The target is an unannotated protein from an Actinomycetes bacterium.

Target sequence: MGKSGSGKSSIINSLLGFIPFTGRIEINGEELTPKHDELFSVLLQDDYLFATSIRENLKIGKPDATDRDLEQILEIVELADLIHKLPEGLDTHVGPLGYNFSGGEKQRMKLARLLLRNTPVFILDEPFEFLDANQVARIANKVSRVLANKTVIIVSHLELNIPSKVITLVH

Starting minibinder sequence: RRRRRRRRRRRIHVLNPGLKNTLSPEEIEELVDIMDEAADEFAEEGDPGPWYIEVDDETEEFDDREEWRRAFLEAIFQ

All structures and binding effects described here were computed, and none was measured.

The first step combined His13→Phe and Phe42→Val. In the binder's first strand, His13 had touched target Leu160 and Val166 and hydrogen-bonded to Ser164, while Phe42, in its first helix, lay against target Leu169, Val170 and His171. The pair was predicted to boost binding and became the working design. Phe13 kept a backbone hydrogen bond to target Ile154 and extended its packing to Ser156 and Glu159. Val42 retained the old contacts and added a backbone hydrogen bond to His171. Both sites are partly hydrophobic, which plausibly suited these side chains, but the credit could not be divided.

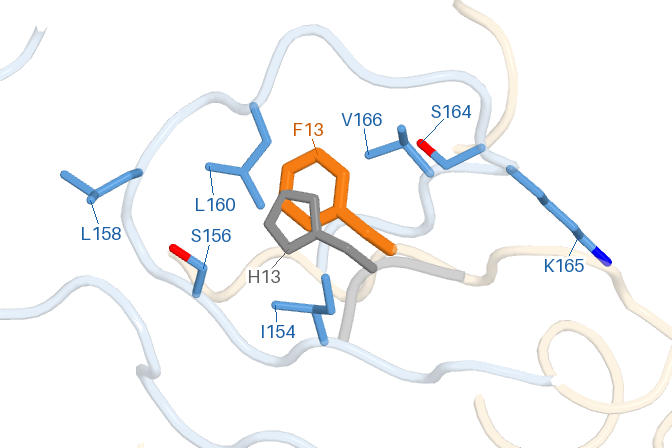
His13→Phe near target Ile154, Leu160, Ser164 and Val166, with the old side chain gray, the new one orange and target residues blue. Each close-up shows one of several predicted models, with close polar atoms joined by dashes; a bond that most other predictions lack is treated as absent in the text.

Next came Ile12→Met and Ala43→Tyr. Strand residue Ile12 had paired its backbone with target Ile167, and loop residue Ala43 had touched target His171. Predicted binding diminished sharply, so neither was kept. Met12 reached target Ile153 and Leu169, and Tyr43 hydrogen-bonded to the backbone of Val170, but binder Leu31 lost Ile153. The new side chains may have disturbed the surrounding fit despite their added contacts.

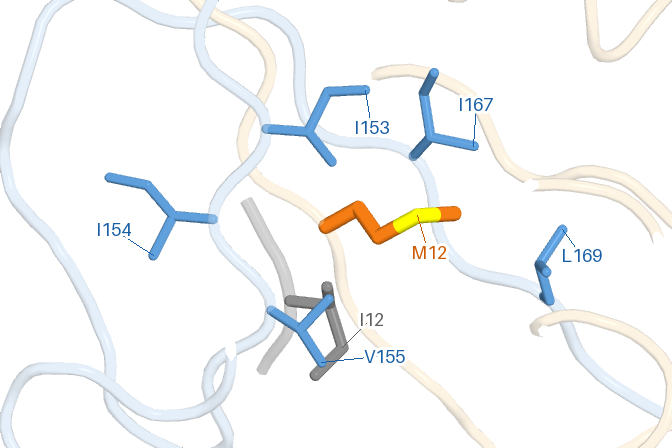
Ile12→Met beside target Ile153, Ile167 and Leu169.

The third step paired Glu54→Trp with Glu74→Gly. Glu54, in the binder's second strand, had shared backbone hydrogen bonding with target Thr168 and touched Val170; Glu74, in the second helix, had no lasting target contact. The variant was predicted to diminish binding and was set aside. Trp54 kept the backbone pairing but leaned on Thr168 instead of Val170. Its bulk may have fitted poorly, or glycine may have loosened the helix.

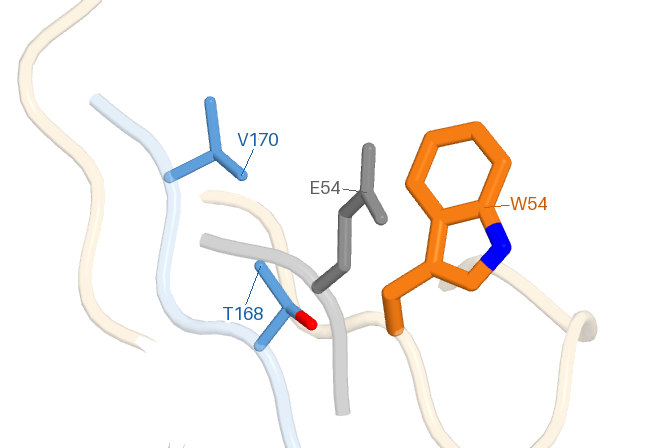
Glu54→Trp with target Thr168 and Val170.

Leu23→Ser and Pro50→Glu changed two binder loops, where Leu23 had rested on target Phe40 and Pro50 had only grazed target His171. Together they were expected to diminish binding greatly, and both were dropped. The variant could not be placed reliably on the target. Losing a hydrophobic contact or proline's restraint on the loop could each have contributed.

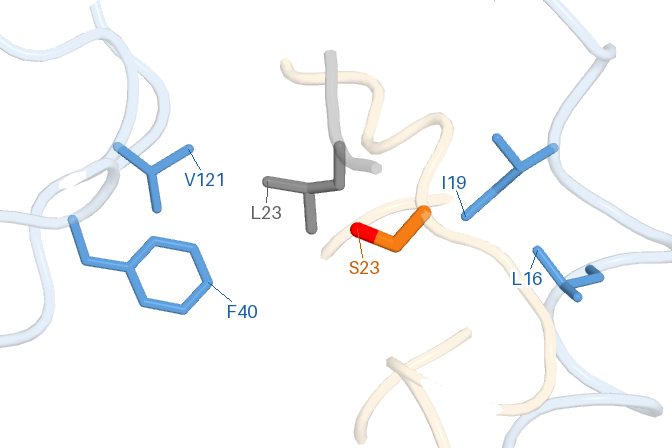
Leu23→Ser, overlaid on the earlier pose, near target Leu16, Ile19, Phe40 and Val121.

Trp51→Tyr was then tried alone, at a second-strand position that lay against target His171. Predicted binding was essentially unchanged, and the working design kept its tryptophan. Tyr51 also contacted His171, suggesting that the smaller aromatic ring could do the same job.

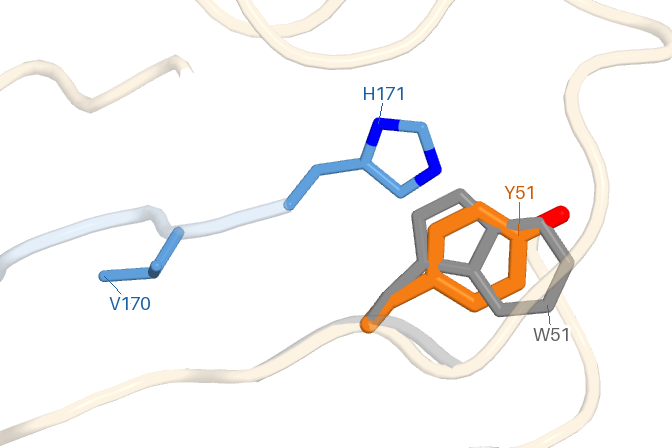
Trp51→Tyr beside target Val170 and His171, with the old binder overlaid on the new pose.

The sixth step joined Arg11→Ile to Trp51→Gln. In the first strand, Arg11 had formed a salt bridge with target Glu159, hydrogen-bonded to the backbones of Ser156 and His157, and touched Thr168. Trp51 had covered target His171. This combination was predicted to diminish binding severely and was discarded. No dependable bound arrangement emerged. Isoleucine cannot form a salt bridge and glutamine has no ring to lay against histidine, so either loss might have mattered.

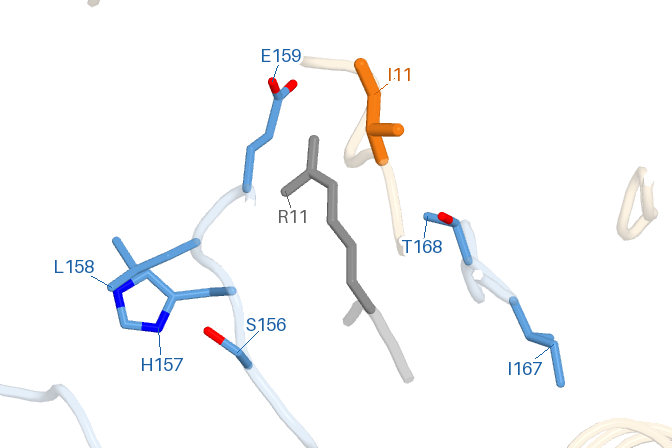
Arg11→Ile, overlaid on the earlier pose, near target Ser156, His157, Glu159 and Thr168.

Arg10→Leu and Glu54→Ile followed, one in each binder strand. Arg10 had made salt bridges with target Asp125 and Glu126 and paired its backbone with Leu169; Glu54 had paired with target Thr168 and touched Val170. The computed effect was a boost in binding, and both mutations entered the working design. The backbone pairings survived, with Leu10 now against target Val155 and Ile54 against both Thr168 and Val170. Nonpolar packing on these target strands apparently outweighed the lost salt bridges. Isoleucine also favors strand geometry, although neither mutation was tested alone.

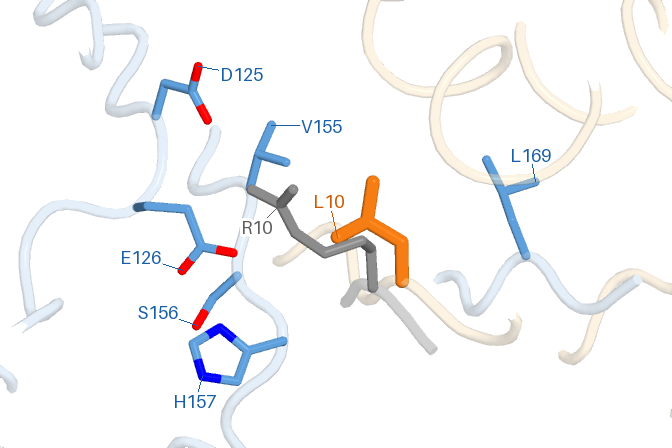
Arg10→Leu among target Asp125, Glu126, Val155 and Leu169.

The eighth step altered the first helix with Asp36→Ser and Val42→Arg. Asp36 had no persistent partner on the target, whereas Val42 nestled against target Leu169, Val170 and His171. A steep fall in predicted binding left the working design as it was. The variant's position on the target was uncertain. A long, charged arginine probably suited this largely nonpolar site poorly, though an effect of Ser36 could not be excluded.

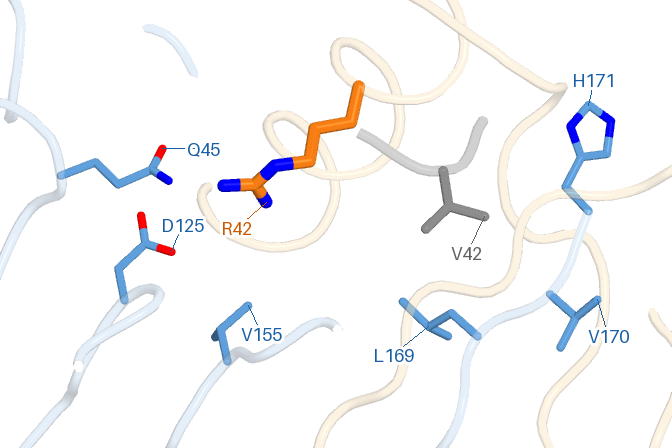
Val42→Arg, overlaid on the earlier pose, near target Asp125, Leu169, Val170 and His171.

Leu31→Trp, in the same helix, replaced a side chain that had sat among target Phe40, Ile123 and Ile153. This single mutation was predicted to diminish binding greatly and was not adopted. Trp31 held no consistent target contact, and neighboring binder Glu30 lost Phe40. Since tryptophan is itself hydrophobic, the likely problem was its size and shape in a site that leucine had fitted.

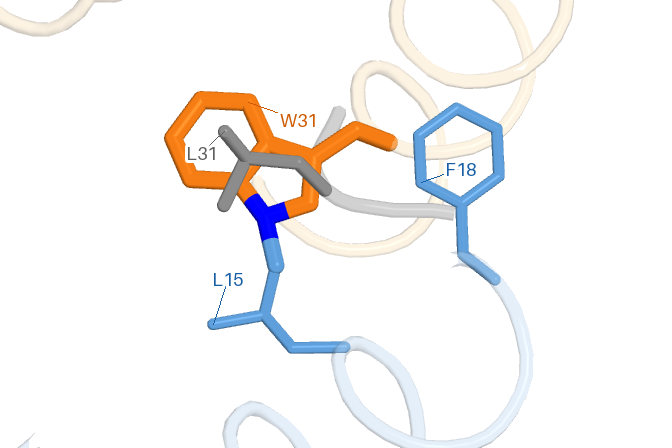
Leu31→Trp with target Leu15 and Phe18, the old binder overlaid on the new pose.

The tenth step made two loop mutations, Leu19→Phe and Asp47→Ile, whose original residues had touched target Thr151 and His171, respectively. Modelled binding diminished by a wide margin, and the pair was abandoned. Both contacts persisted, and Ile47 added a backbone hydrogen bond to His171, while binder Ala43 lost touch with that histidine. The contacts did not explain so large a drop.

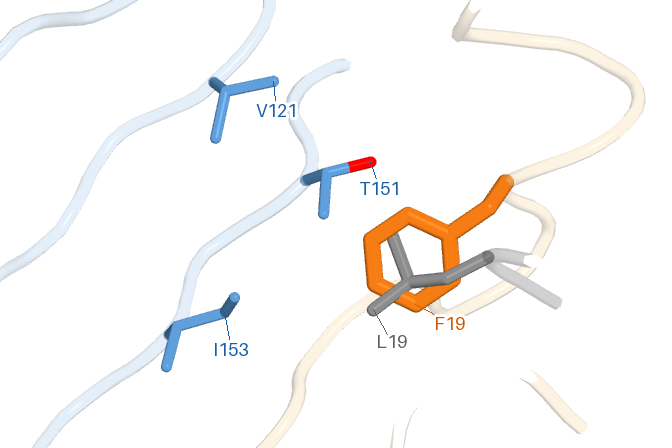
Leu19→Phe near target Val121, Thr151 and Ile153.

Arg1→Ser and Arg2→Lys changed the binder's N-terminal tail, where Arg1 had touched target Asp46 and Arg2 had no regular partner. Predicted binding stayed about level, so the arginines remained. Neither new residue settled against the target, suggesting that the tip of the tail contributed little.

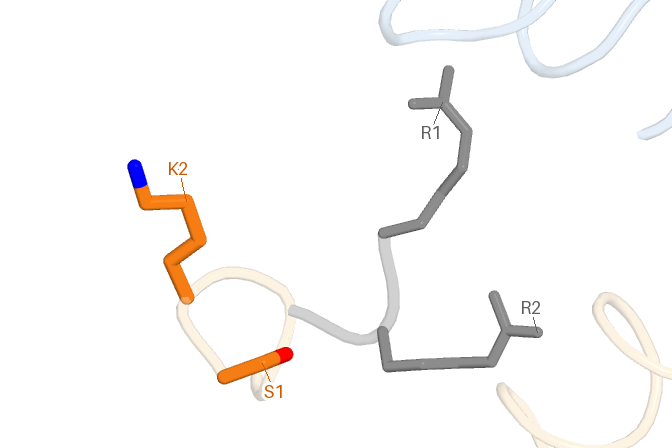
Arg1→Ser and Arg2→Lys, with the old binder overlaid on the new pose and no target residue near enough to draw.

Glu26→Leu was then combined with Val55→Pro. Glu26, in the first helix, had made no sustained target contact, while Val55, in the second strand, had rested on target Ile167. The mutations were predicted to diminish binding drastically and were not carried forward. No trustworthy complex was obtained. Proline was the likelier cause, since it lacks an amide hydrogen and could distort the strand right beside binder Ile54, which paired with target Thr168.

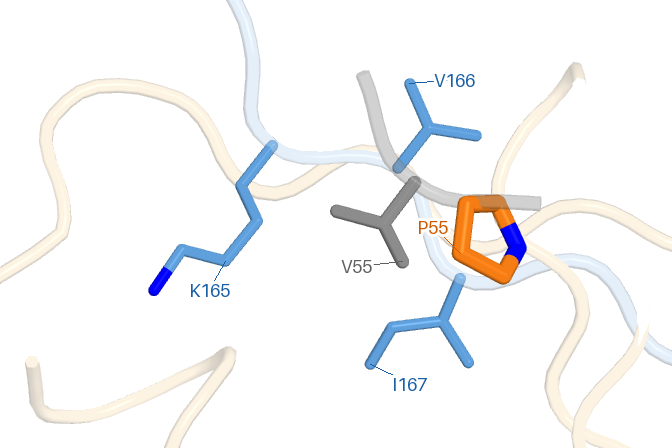
Val55→Pro beside target Lys165, Val166 and Ile167.

The thirteenth step brought Arg9→Asp and Phe13→Trp into the first strand. Arg9 had touched target Thr168 and Val170. Phe13 had paired with target Ile154 and lain among Ser156, Glu159, Leu160, Ser164 and Val166. The prediction showed little change in binding, and the working design stood. Asp9 kept only Val170, while Trp13 traded Ser156 for packing on Ile154. The site seemed to have room for a larger ring, although opposing effects of the two mutations could have cancelled.

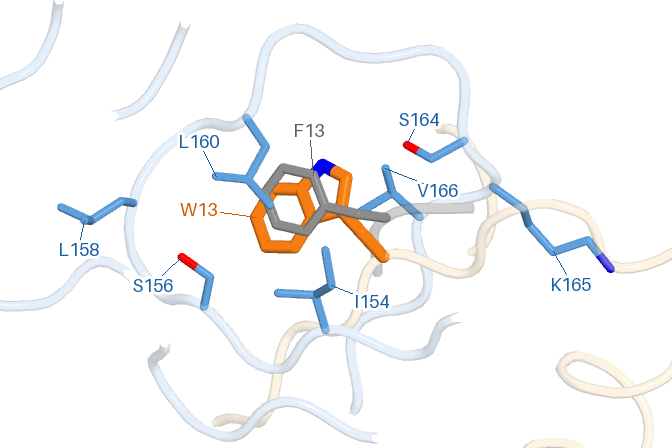
Phe13→Trp among target Ile154, Ser156, Leu160, Ser164 and Val166.

Arg4→Met and Ala38→Ser came next. Arg4, in the tail, had no stable target contact, and Ala38, in the first helix, had just brushed target Val155. These were expected to diminish binding, and neither was retained. Met4 found no partner, and Ser38 only skimmed target Lys8, Val155 and Leu169. A hydroxyl may have been unwelcome beside those nonpolar residues, and serine supports a helix less well than alanine, but the cause remained uncertain.

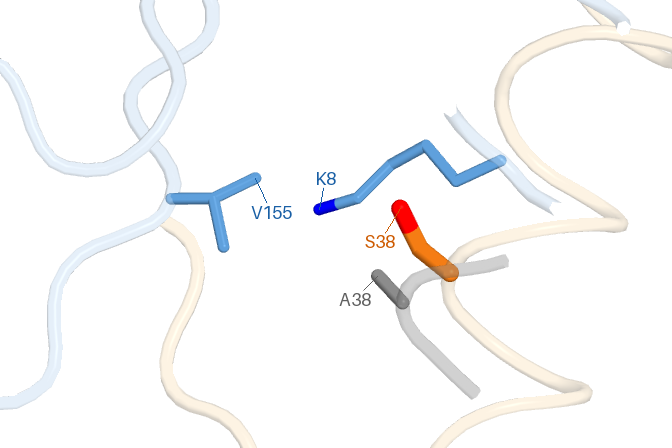
Ala38→Ser near target Lys8 and Val155.

Trp51→Tyr was tried again, now with Leu10 and Ile54 in the binder and Trp51 still against target His171. This time it was predicted to boost binding, and it joined the working design. Tyr51 kept the same partner. Elsewhere, binder Arg7 gained a salt bridge with target Asp125 and binder Leu15 regained Ile154, while Arg11 lost its hydrogen bond to His157. The local contact did not explain the gain. Given the earlier neutral result, the benefit may have depended on the surrounding sequence or partly reflected variation between predictions.

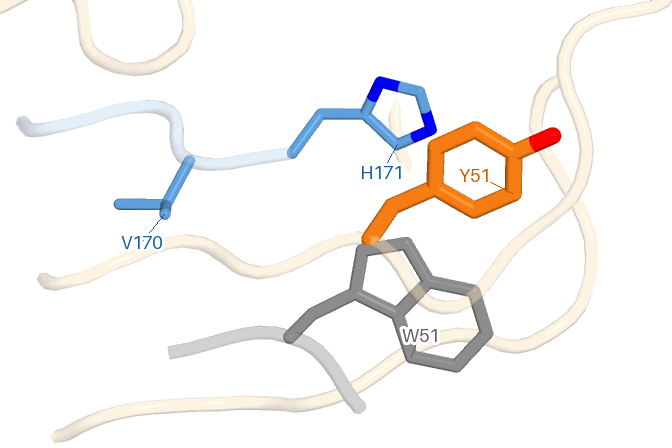
Trp51→Tyr next to target Val170 and His171.

That design was the best overall, carrying Arg10→Leu, His13→Phe, Phe42→Val, Trp51→Tyr and Glu54→Ile. Its interface was confidently modelled, and it was predicted to bind far better than the starting minibinder.

Final sequence: RRRRRRRRRLRIFVLNPGLKNTLSPEEIEELVDIMDEAADEVAEEGDPGPYYIIVDDETEEFDDREEWRRAFLEAIFQ

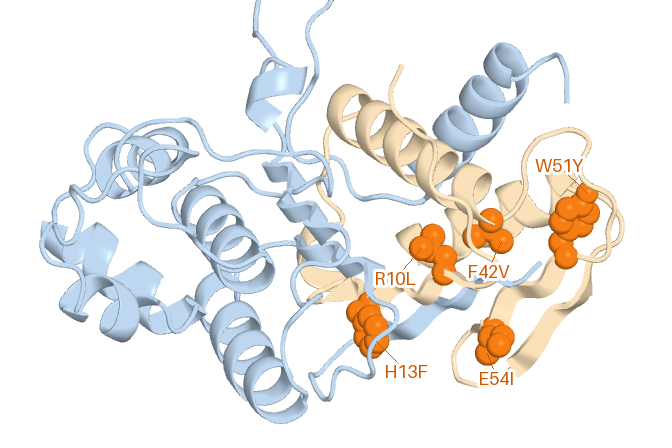
The final complex, with the target pale blue, the binder pale orange and the side chains that differ from the start as orange spheres.

For this target, the predictions favored a binder whose strands paired with the target's own: binder residues 10 to 15 along target Val152 to Ser156 and Lys165 to Leu169, and binder residues 52 and 54 along Val170 and Thr168. On that framework they favored leucine at binder position 10 against Val155, an aromatic ring at 13 near Leu160 and Val166, and isoleucine at 54. They also favored keeping Arg11 near Glu159, a compact nonpolar residue at 42 and an aromatic one, preferably tyrosine, at 51 against His171. The clearest single lesson was to keep leucine rather than tryptophan at 31, against target Phe40 and Ile153. On the weaker evidence of paired mutations, the predictions argued against proline in the second strand, polar replacements at 23, 38, 42 or 51, and bulkier residues at 19 or 43.